# Minibinder design against a bacterial Lcl C-terminal domain protein

This site asks a binder to cover aromatic and aliphatic side chains while also satisfying loop backbone groups and nearby charges of both signs. The target is a bacterial Lcl C-terminal domain-containing protein, and the binder is a helical minibinder of 68 residues. Nothing here has been tested at the bench: all structures and effects on binding are model predictions.

Target sequence: MGLFQKLDFPSDNLPNIDWDLHPAETFAIFESWGGKERIKHASERYYYFFIDTWQDPPTLCLMERGIKHARVLARIDAPQELIDTAVKKQGKTFGLDKSYAIDEILKKWLKEYVVDTPDDAKVLPFDTIITEEAMGSGLPSARTPLPADMKNVQLDRPAAAIRDEDVPAIIRQAKFFDSRHNPSGSFSNFLVDNGDGLTVTDKTTGIMWQRGGCDINSIRKIQAYIRQVNDEKFAGFADWRLPTMTEALSLLEPQQNTKGQHLHQCFSAAQPFIFVDGRREPGGYWFCDFKQGTIFWASGTIPGGFGRLCRTV

Starting binder: MNKYIEKQIKEIIKKLKKIVKRLEKKGKQGDVDYLKRVIDYYENEIKNGGLIKALFFARATLKVFKNK

Here is the predicted structure of the unmutated complex.
Amino acid sequence: MGLFQKLDFPSDNLPNIDWDLHPAETFAIFESWGGKERIKHASERYYYFFIDTWQDPPTLCLMERGIKHARVLARIDAPQELIDTAVKKQGKTFGLDKSYAIDEILKKWLKEYVVDTPDDAKVLPFDTIITEEAMGSGLPSARTPLPADMKNVQLDRPAAAIRDEDVPAIIRQAKFFDSRHNPSGSFSNFLVDNGDGLTVTDKTTGIMWQRGGCDINSIRKIQAYIRQVNDEKFAGFADWRLPTMTEALSLLEPQQNTKGQHLHQCFSAAQPFIFVDGRREPGGYWFCDFKQGTIFWASGTIPGGFGRLCRTV
Amino acid sequence: MNKYIEKQIKEIIKKLKKIVKRLEKKGKQGDVDYLKRVIDYYENEIKNGGLIKALFFARATLKVFKNK
Repeated sequence: MGLFQKLDFPSDNLPNIDWDLHPAETFAIFESWGGKERIKHASERYYYFFIDTWQDPPTLCLMERGIKHARVLARIDAPQELIDTAVKKQGKTFGLDKSYAIDEILKKWLKEYVVDTPDDAKVLPFDTIITEEAMGSGLPSARTPLPADMKNVQLDRPAAAIRDEDVPAIIRQAKFFDSRHNPSGSFSNFLVDNGDGLTVTDKTTGIMWQRGGCDINSIRKIQAYIRQVNDEKFAGFADWRLPTMTEALSLLEPQQNTKGQHLHQCFSAAQPFIFVDGRREPGGYWFCDFKQGTIFWASGTIPGGFGRLCRTV
Repeated sequence: MNKYIEKQIKEIIKKLKKIVKRLEKKGKQGDVDYLKRVIDYYENEIKNGGLIKALFFARATLKVFKNK
């Protein structure tokens, strides 16, 4: 599979690599007056390799860039010596830059082993890196016998419109932990590993969860993400959705994990707060915040939030 | 160039913190709660090398909140 096919681009509309685009020029092109004159349409996207020296060791990456748009698509598994040499060749002129250009040696290597080849083994999509696929979840297998005294909990579905004064009763009704509203909450889930590296199931509630999720974005873009996840049948299912308030609350734990979140370590830390399905009355959005361990709301005029999807088993 | 981008994100954070103080005086707690969380996110992304992503969303945040 080629580079862009592995990144889920349609085979009949594959982009080209811009070999001349330098990371130092991207502000002038995409964020300044000069960029508006060069770029004809806001939908235009440019693809280039760069070296991220914020990482240790420095990491070769593929960028998708456009007007008010930047997304790192993949890490490229190139020989570290080639990466380090390209960084060293650019010297210490400012010494503090975090994004370096590739050199001619790396360009030649990239063309031969990454771009002009059907072999995609060196392309590591960023979502794969976030899922912690090389390490176990720390959970029992889905085939593990359930504790003899475990009780199933049918989570109540909150009303479609939730008032601020309704939230404390929703939290206390199932004894959910919430650091602000119910710090003594005792609700306990029973998470099991589904064996796919992608999902876990709470046997207490019958809810299956993504271990990962989506990056910060507008609610409209998150709805598009949900459609994509379902169209592609993520983990073999097509009924993924945002969690309800009670479903999101069921993930909150009284103790923080090693990444500082009130969330089991099996979940990605990349989503510090997530949208909750349902409307806030008289307006705005409900969120579950894993860093503070609490439900909160925001006004209806915000740029976005994170998402983690679930489904009913 | 990343030092330049980092400086721009830090300048946006500074402006957002002023907006937080103003919105606190107005009692706009939902906006205050949201802004505090995204400011924390931008500060962490500066530390952890997500500068380009952080810059884009920080600019969008400032655009949304500057006139509230």

Each step makes substitutions in the template, meaning the best design so far, and is compared with it.

1. The binder changes from N to M at position 44 and from V to K at position 64. N44, in helix 2, grazes target K291, and V64, in helix 3, rests on target P303. The variant ranks worse. M44 finds no lasting partner, K64 only brushes target G300, and the binder shifts. Trading a small nonpolar contact for a long, charged side chain may be costly, but the two substitutions are not separated.

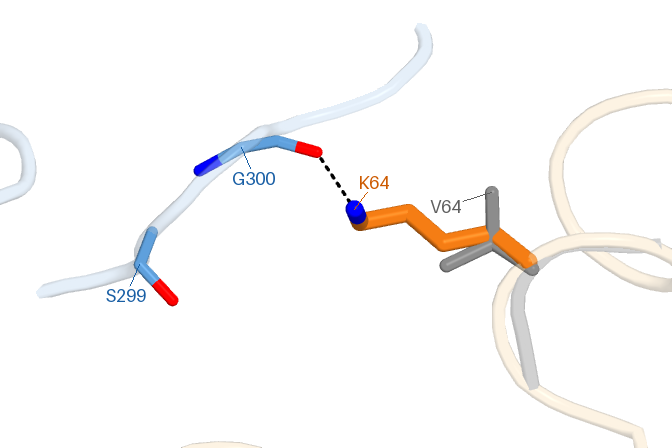
V to K at position 64 near S299 and G300, with the old side chain gray, the new one orange and target residues blue. These views use one predicted model apiece and draw its polar contacts as dashes; the discussion ignores those that don't recur across predictions.

2. This step pairs V to F at position 38 with K to A at position 53. V38 sits against target F273, and K53 forms a salt bridge with target D215. By the model, the variant is far less likely to bind, and it cannot be placed reliably on the target. Crowding by the larger ring, loss of the charge pair, or both could be responsible.

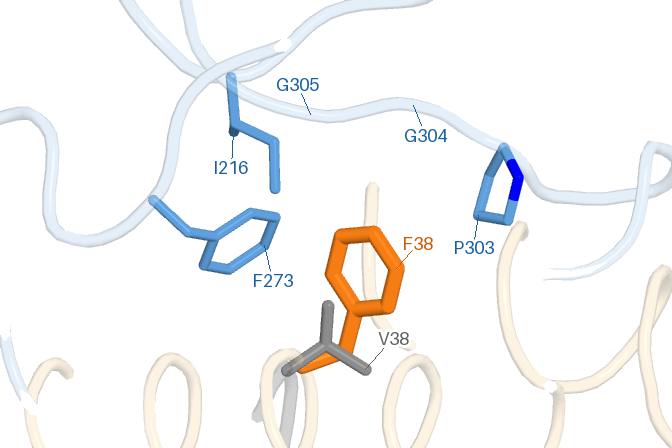
V to F at position 38, overlaid on the template's pose, with target I216, F273 and P303 to G305.

3. The substitution is G to I at position 30, where glycine lightly touches target W297, A298 and S299. The ranking is about the same, and the template is kept. I30 leans on target W297, but the binder moves, its D31 loses a hydrogen bond to target S299, and its Y34 and V38 change some packing partners. Gains and losses plausibly cancel.

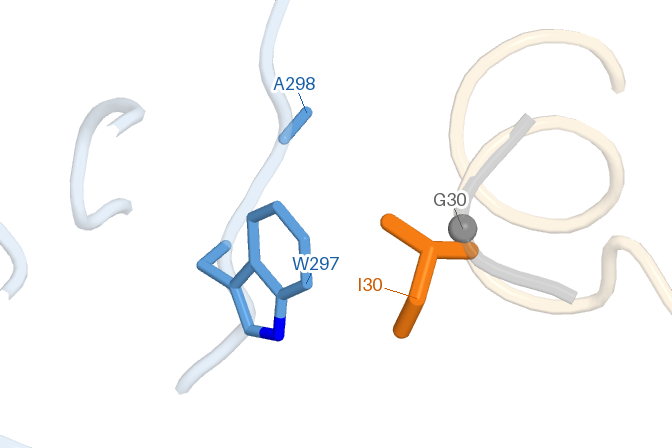
G to I at position 30, beside target W297 and A298.

4. V to H at position 64 replaces the side chain lying on target P303. The model finds this design less likely to bind. H64 contacts target T301 and hydrogen-bonds to it, while the pose shifts and binder K68 loses its bond to that residue's backbone. The new polar contact may not repay the lost fit against proline.

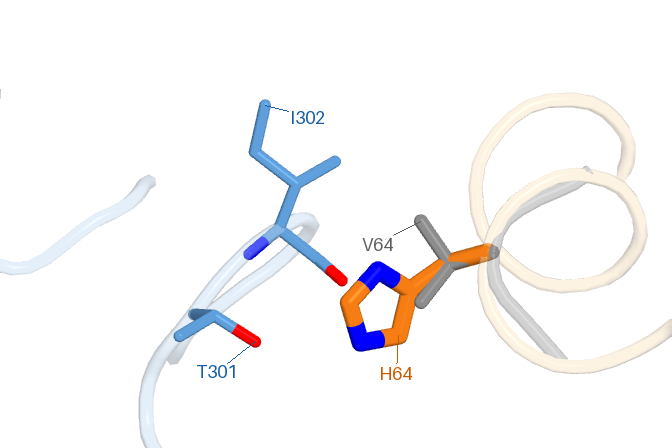
V to H at position 64, with target T301 and I302.

5. Next comes Y to P at position 34, in helix 2. Y34 nestles among target F273, A298, I302, P303 and G304, and hydrogen-bonds to the G304 backbone. The result ranks far worse, with no dependable binding pose. Proline removes both ring and hydroxyl and also tends to break helices, so several causes are possible.

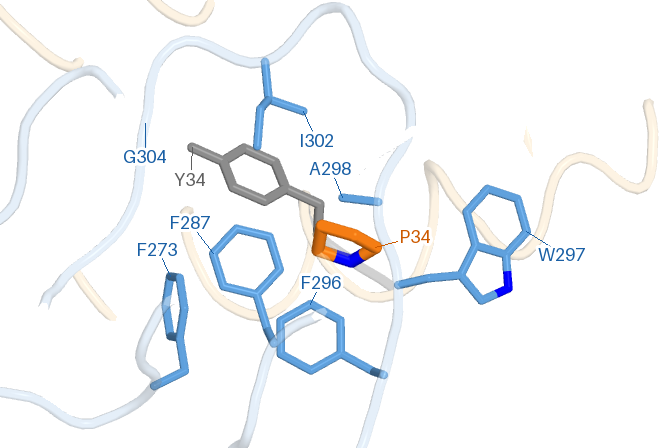
Y to P at position 34, overlaid on the template's pose, among target residues including F273, A298, I302 and G304.

6. G to Y at position 30 alters the glycine that skims target W297, A298 and S299. Binding becomes far less likely, by the model. Y30 lies against target W297 and the binder shifts, losing its D31 hydrogen bond as in step 3. This time binder Y34 also stops packing against target G304. Since isoleucine is tolerated here, the larger ring may do its harm by unseating Y34.

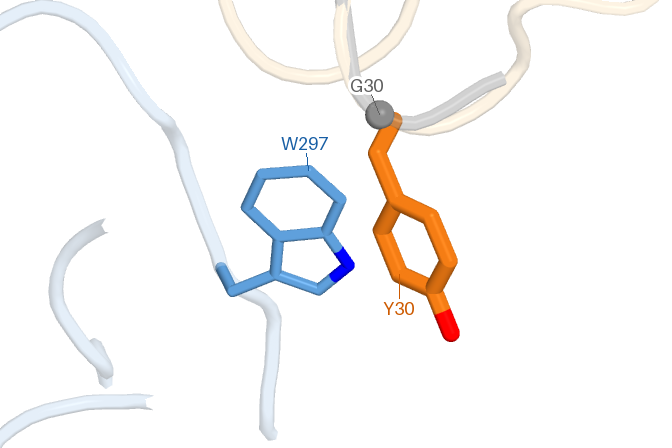
G to Y at position 30, next to target W297.

7. Helix 3 receives L to D at position 51 and F to H at position 57. L51 has no regular target partner, while F57 covers target I216, P303 and G304. The design ranks about level with the template and is not carried forward. D51 reaches target A70, and H57 keeps only I216. Binder M1 and K53 also gain contacts, so either the full reach of F57 is dispensable or these gains offset its loss.

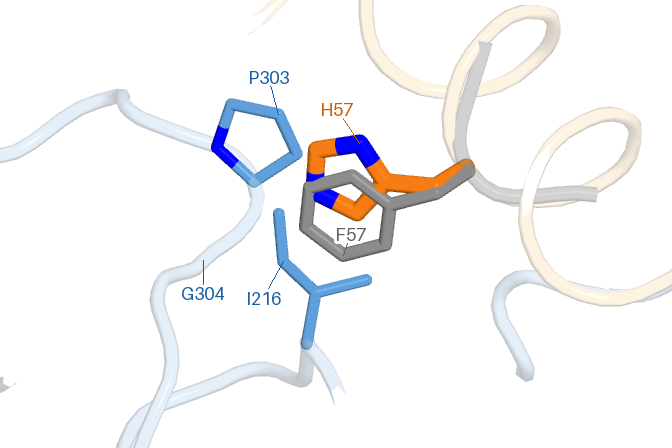
F to H at position 57, with target I216, P303 and G304.

8. The substitutions are D to E at position 40 and T to L at position 61. D40 makes a salt bridge with target K291, and T61 just reaches target P303. Together they rank worse. In a shifted pose, E40 touches K291 without the salt bridge, and L61 makes no consistent contact. The longer acid may align its charge poorly, although the leucine could share the blame.

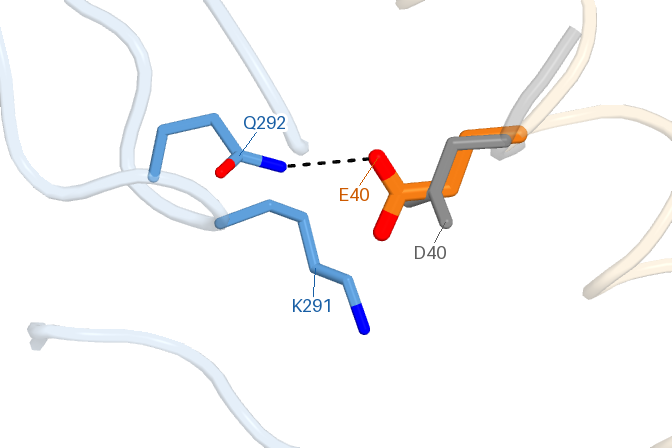
D to E at position 40, near target K291 and Q292.

9. Y to F at position 34 is combined with K to H at position 47. Y34 supplies ring packing and the hydrogen bond to target G304, whereas K47 has no stable contact with the target. The model rates the pair far less likely to bind and settles on no trustworthy pose. The missing hydroxyl is the natural suspect, but this step cannot isolate it.

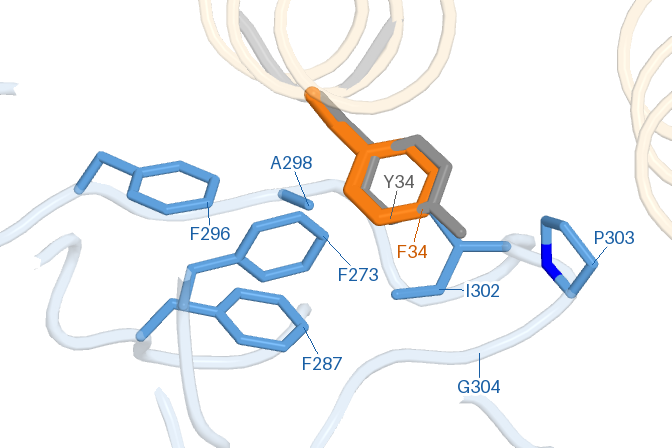
Y to F at position 34 in the double variant, overlaid on the template's pose, with target residues including F273, I302 and G304.

10. Y to F at position 34 is now made alone, at the tyrosine that lies against target F273 and bonds to the G304 backbone. It ranks far worse, again without a reliable placement. Phenylalanine differs only in lacking the hydroxyl, so that loss is sufficient. The hydrogen bond probably fixes the ring in position and satisfies a backbone group that the binder shields from water.

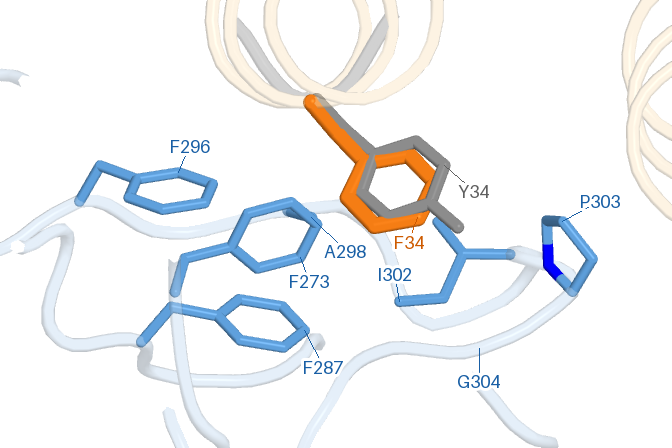
Y to F at position 34 alone, overlaid on the template's pose, with target residues including F273, A298, P303 and G304.

11. This step makes N to Y at position 2, in helix 1, and G to F at position 49, in a loop. Neither original residue holds a contact with the target. The variant is less likely to bind, by the model. Y2 meets target V72, F49 finds no partner, and the pose moves. The contacts do not explain the decline, though the loop may need the backbone freedom of glycine.

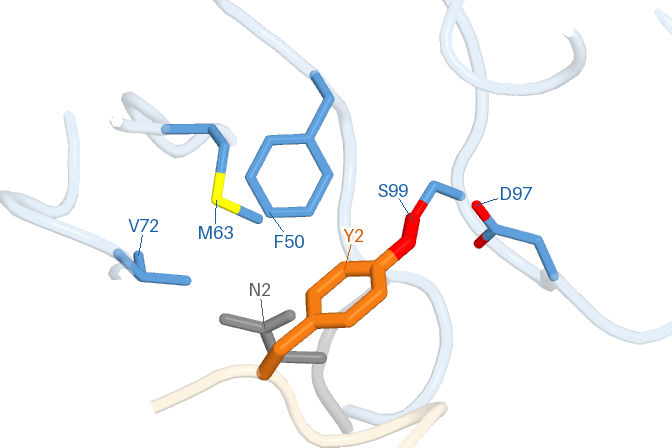
N to Y at position 2, with target F50, M63, V72, D97 and S99.

12. The binder takes N to T at position 44 and V to T at position 64. N44 lies at the fringe of target K291, and V64 sits on target P303. This design ranks better and becomes the template. The pose shifts, yet T44 still only grazes K291 and T64 still rests on P303, so the contacts offer no clear cause. Unlike lysine or histidine, threonine keeps the small branched shape of valine, which may preserve the fit at 64. Neither substitution can be credited alone.

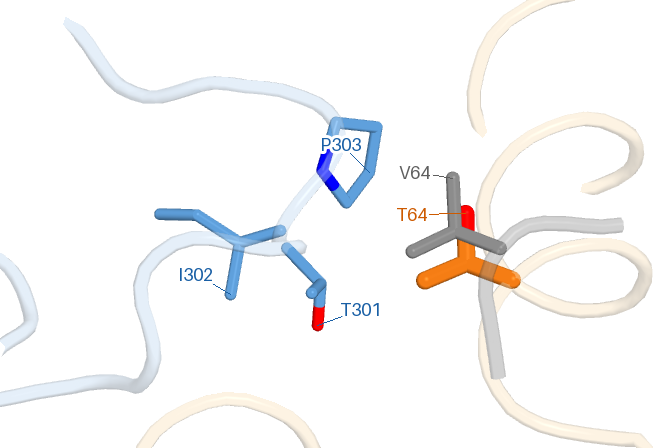
V to T at position 64, beside target T301, I302 and P303.

13. On the template carrying T44 and T64, the substitution is D to N at position 33. D33 makes glancing contact with target F296 and W297. The model judges the variant more likely to bind, and it becomes the template. N33 hydrogen-bonds to the backbone of target W297. As the pose adjusts, binder R37 loses packing against target D289 but keeps their salt bridge. The likely advantage is that the amide can donate a hydrogen bond and is easier than a carboxylate to bury beside aromatic rings.

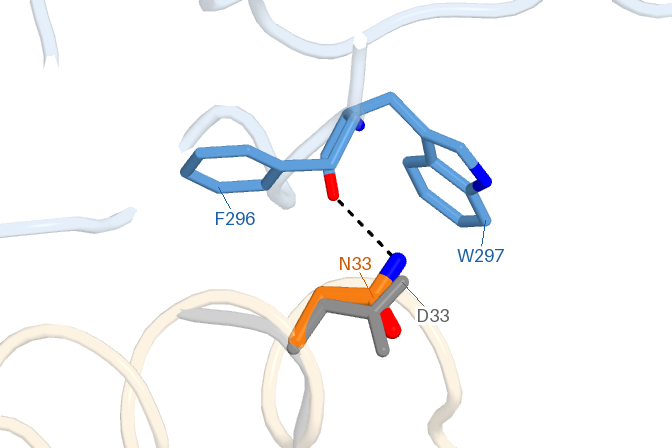
D to N at position 33, with target F296 and W297.

14. Y to F at position 4 changes a helix 1 residue that lies against target Q55 and F126 in the template. The ranking is essentially unchanged, and Y4 stays. F4 keeps no persistent target contact, which suggests that this patch contributes little.

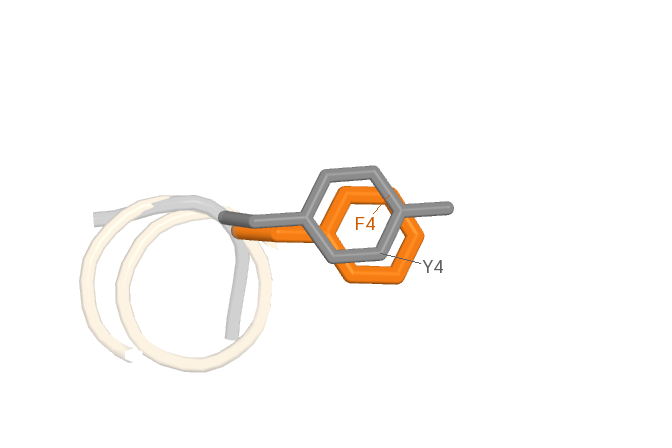
Y to F at position 4, with no target residue near enough to be drawn.

The best design is the template from step 13, carrying D to N at position 33, N to T at position 44 and V to T at position 64. It ranks far better than the starting binder, and its interface is predicted with confidence.

Final binder: MNKYIEKQIKEIIKKLKKIVKRLEKKGKQGDVNYLKRVIDYYETEIKNGGLIKALFFARATLKTFKNK

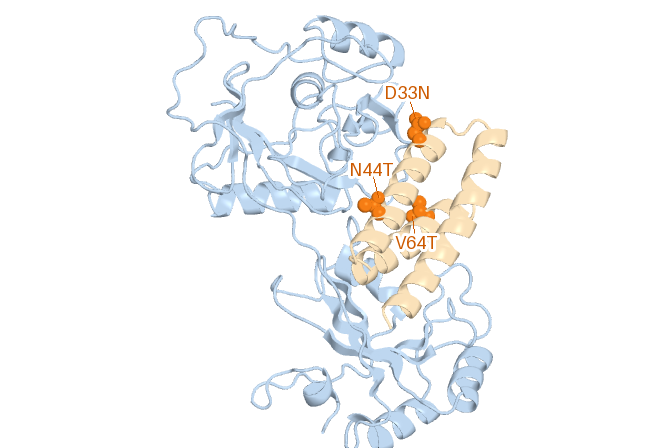
The whole final complex, with the target pale blue, the binder pale orange and the side chains that differ from the start as orange spheres.

The predictions favor an interface centered on binder helix 2. Its clearest requirement is tyrosine at 34, with the ring among target F273, A298, I302 and P303 and the hydroxyl bonded to the G304 backbone. At binder position 33, a neutral amide that bonds to the backbone of target W297 is preferred to an acid.

Around that center, binder V38, Y41 and F57 cover target F273, F306 and I216, although histidine at 57 is tolerated in one paired substitution. Binder R37, D40 and K53 pair with opposite charges on target D289, K291 and D215, respectively, but none of these salt bridges is tested alone. Small branched residues appear to suit the edges: binder T64 sits on target P303, and binder T44 hydrogen-bonds to target K291 in the final model.

On the binder, the predictions disfavor phenylalanine or proline at 34, tyrosine at 30 and larger polar residues at 64. Paired substitutions also suggest caution about enlarging V38, breaking the salt bridges or replacing G49. A new contact is not enough to improve predicted binding, particularly when it displaces existing ones.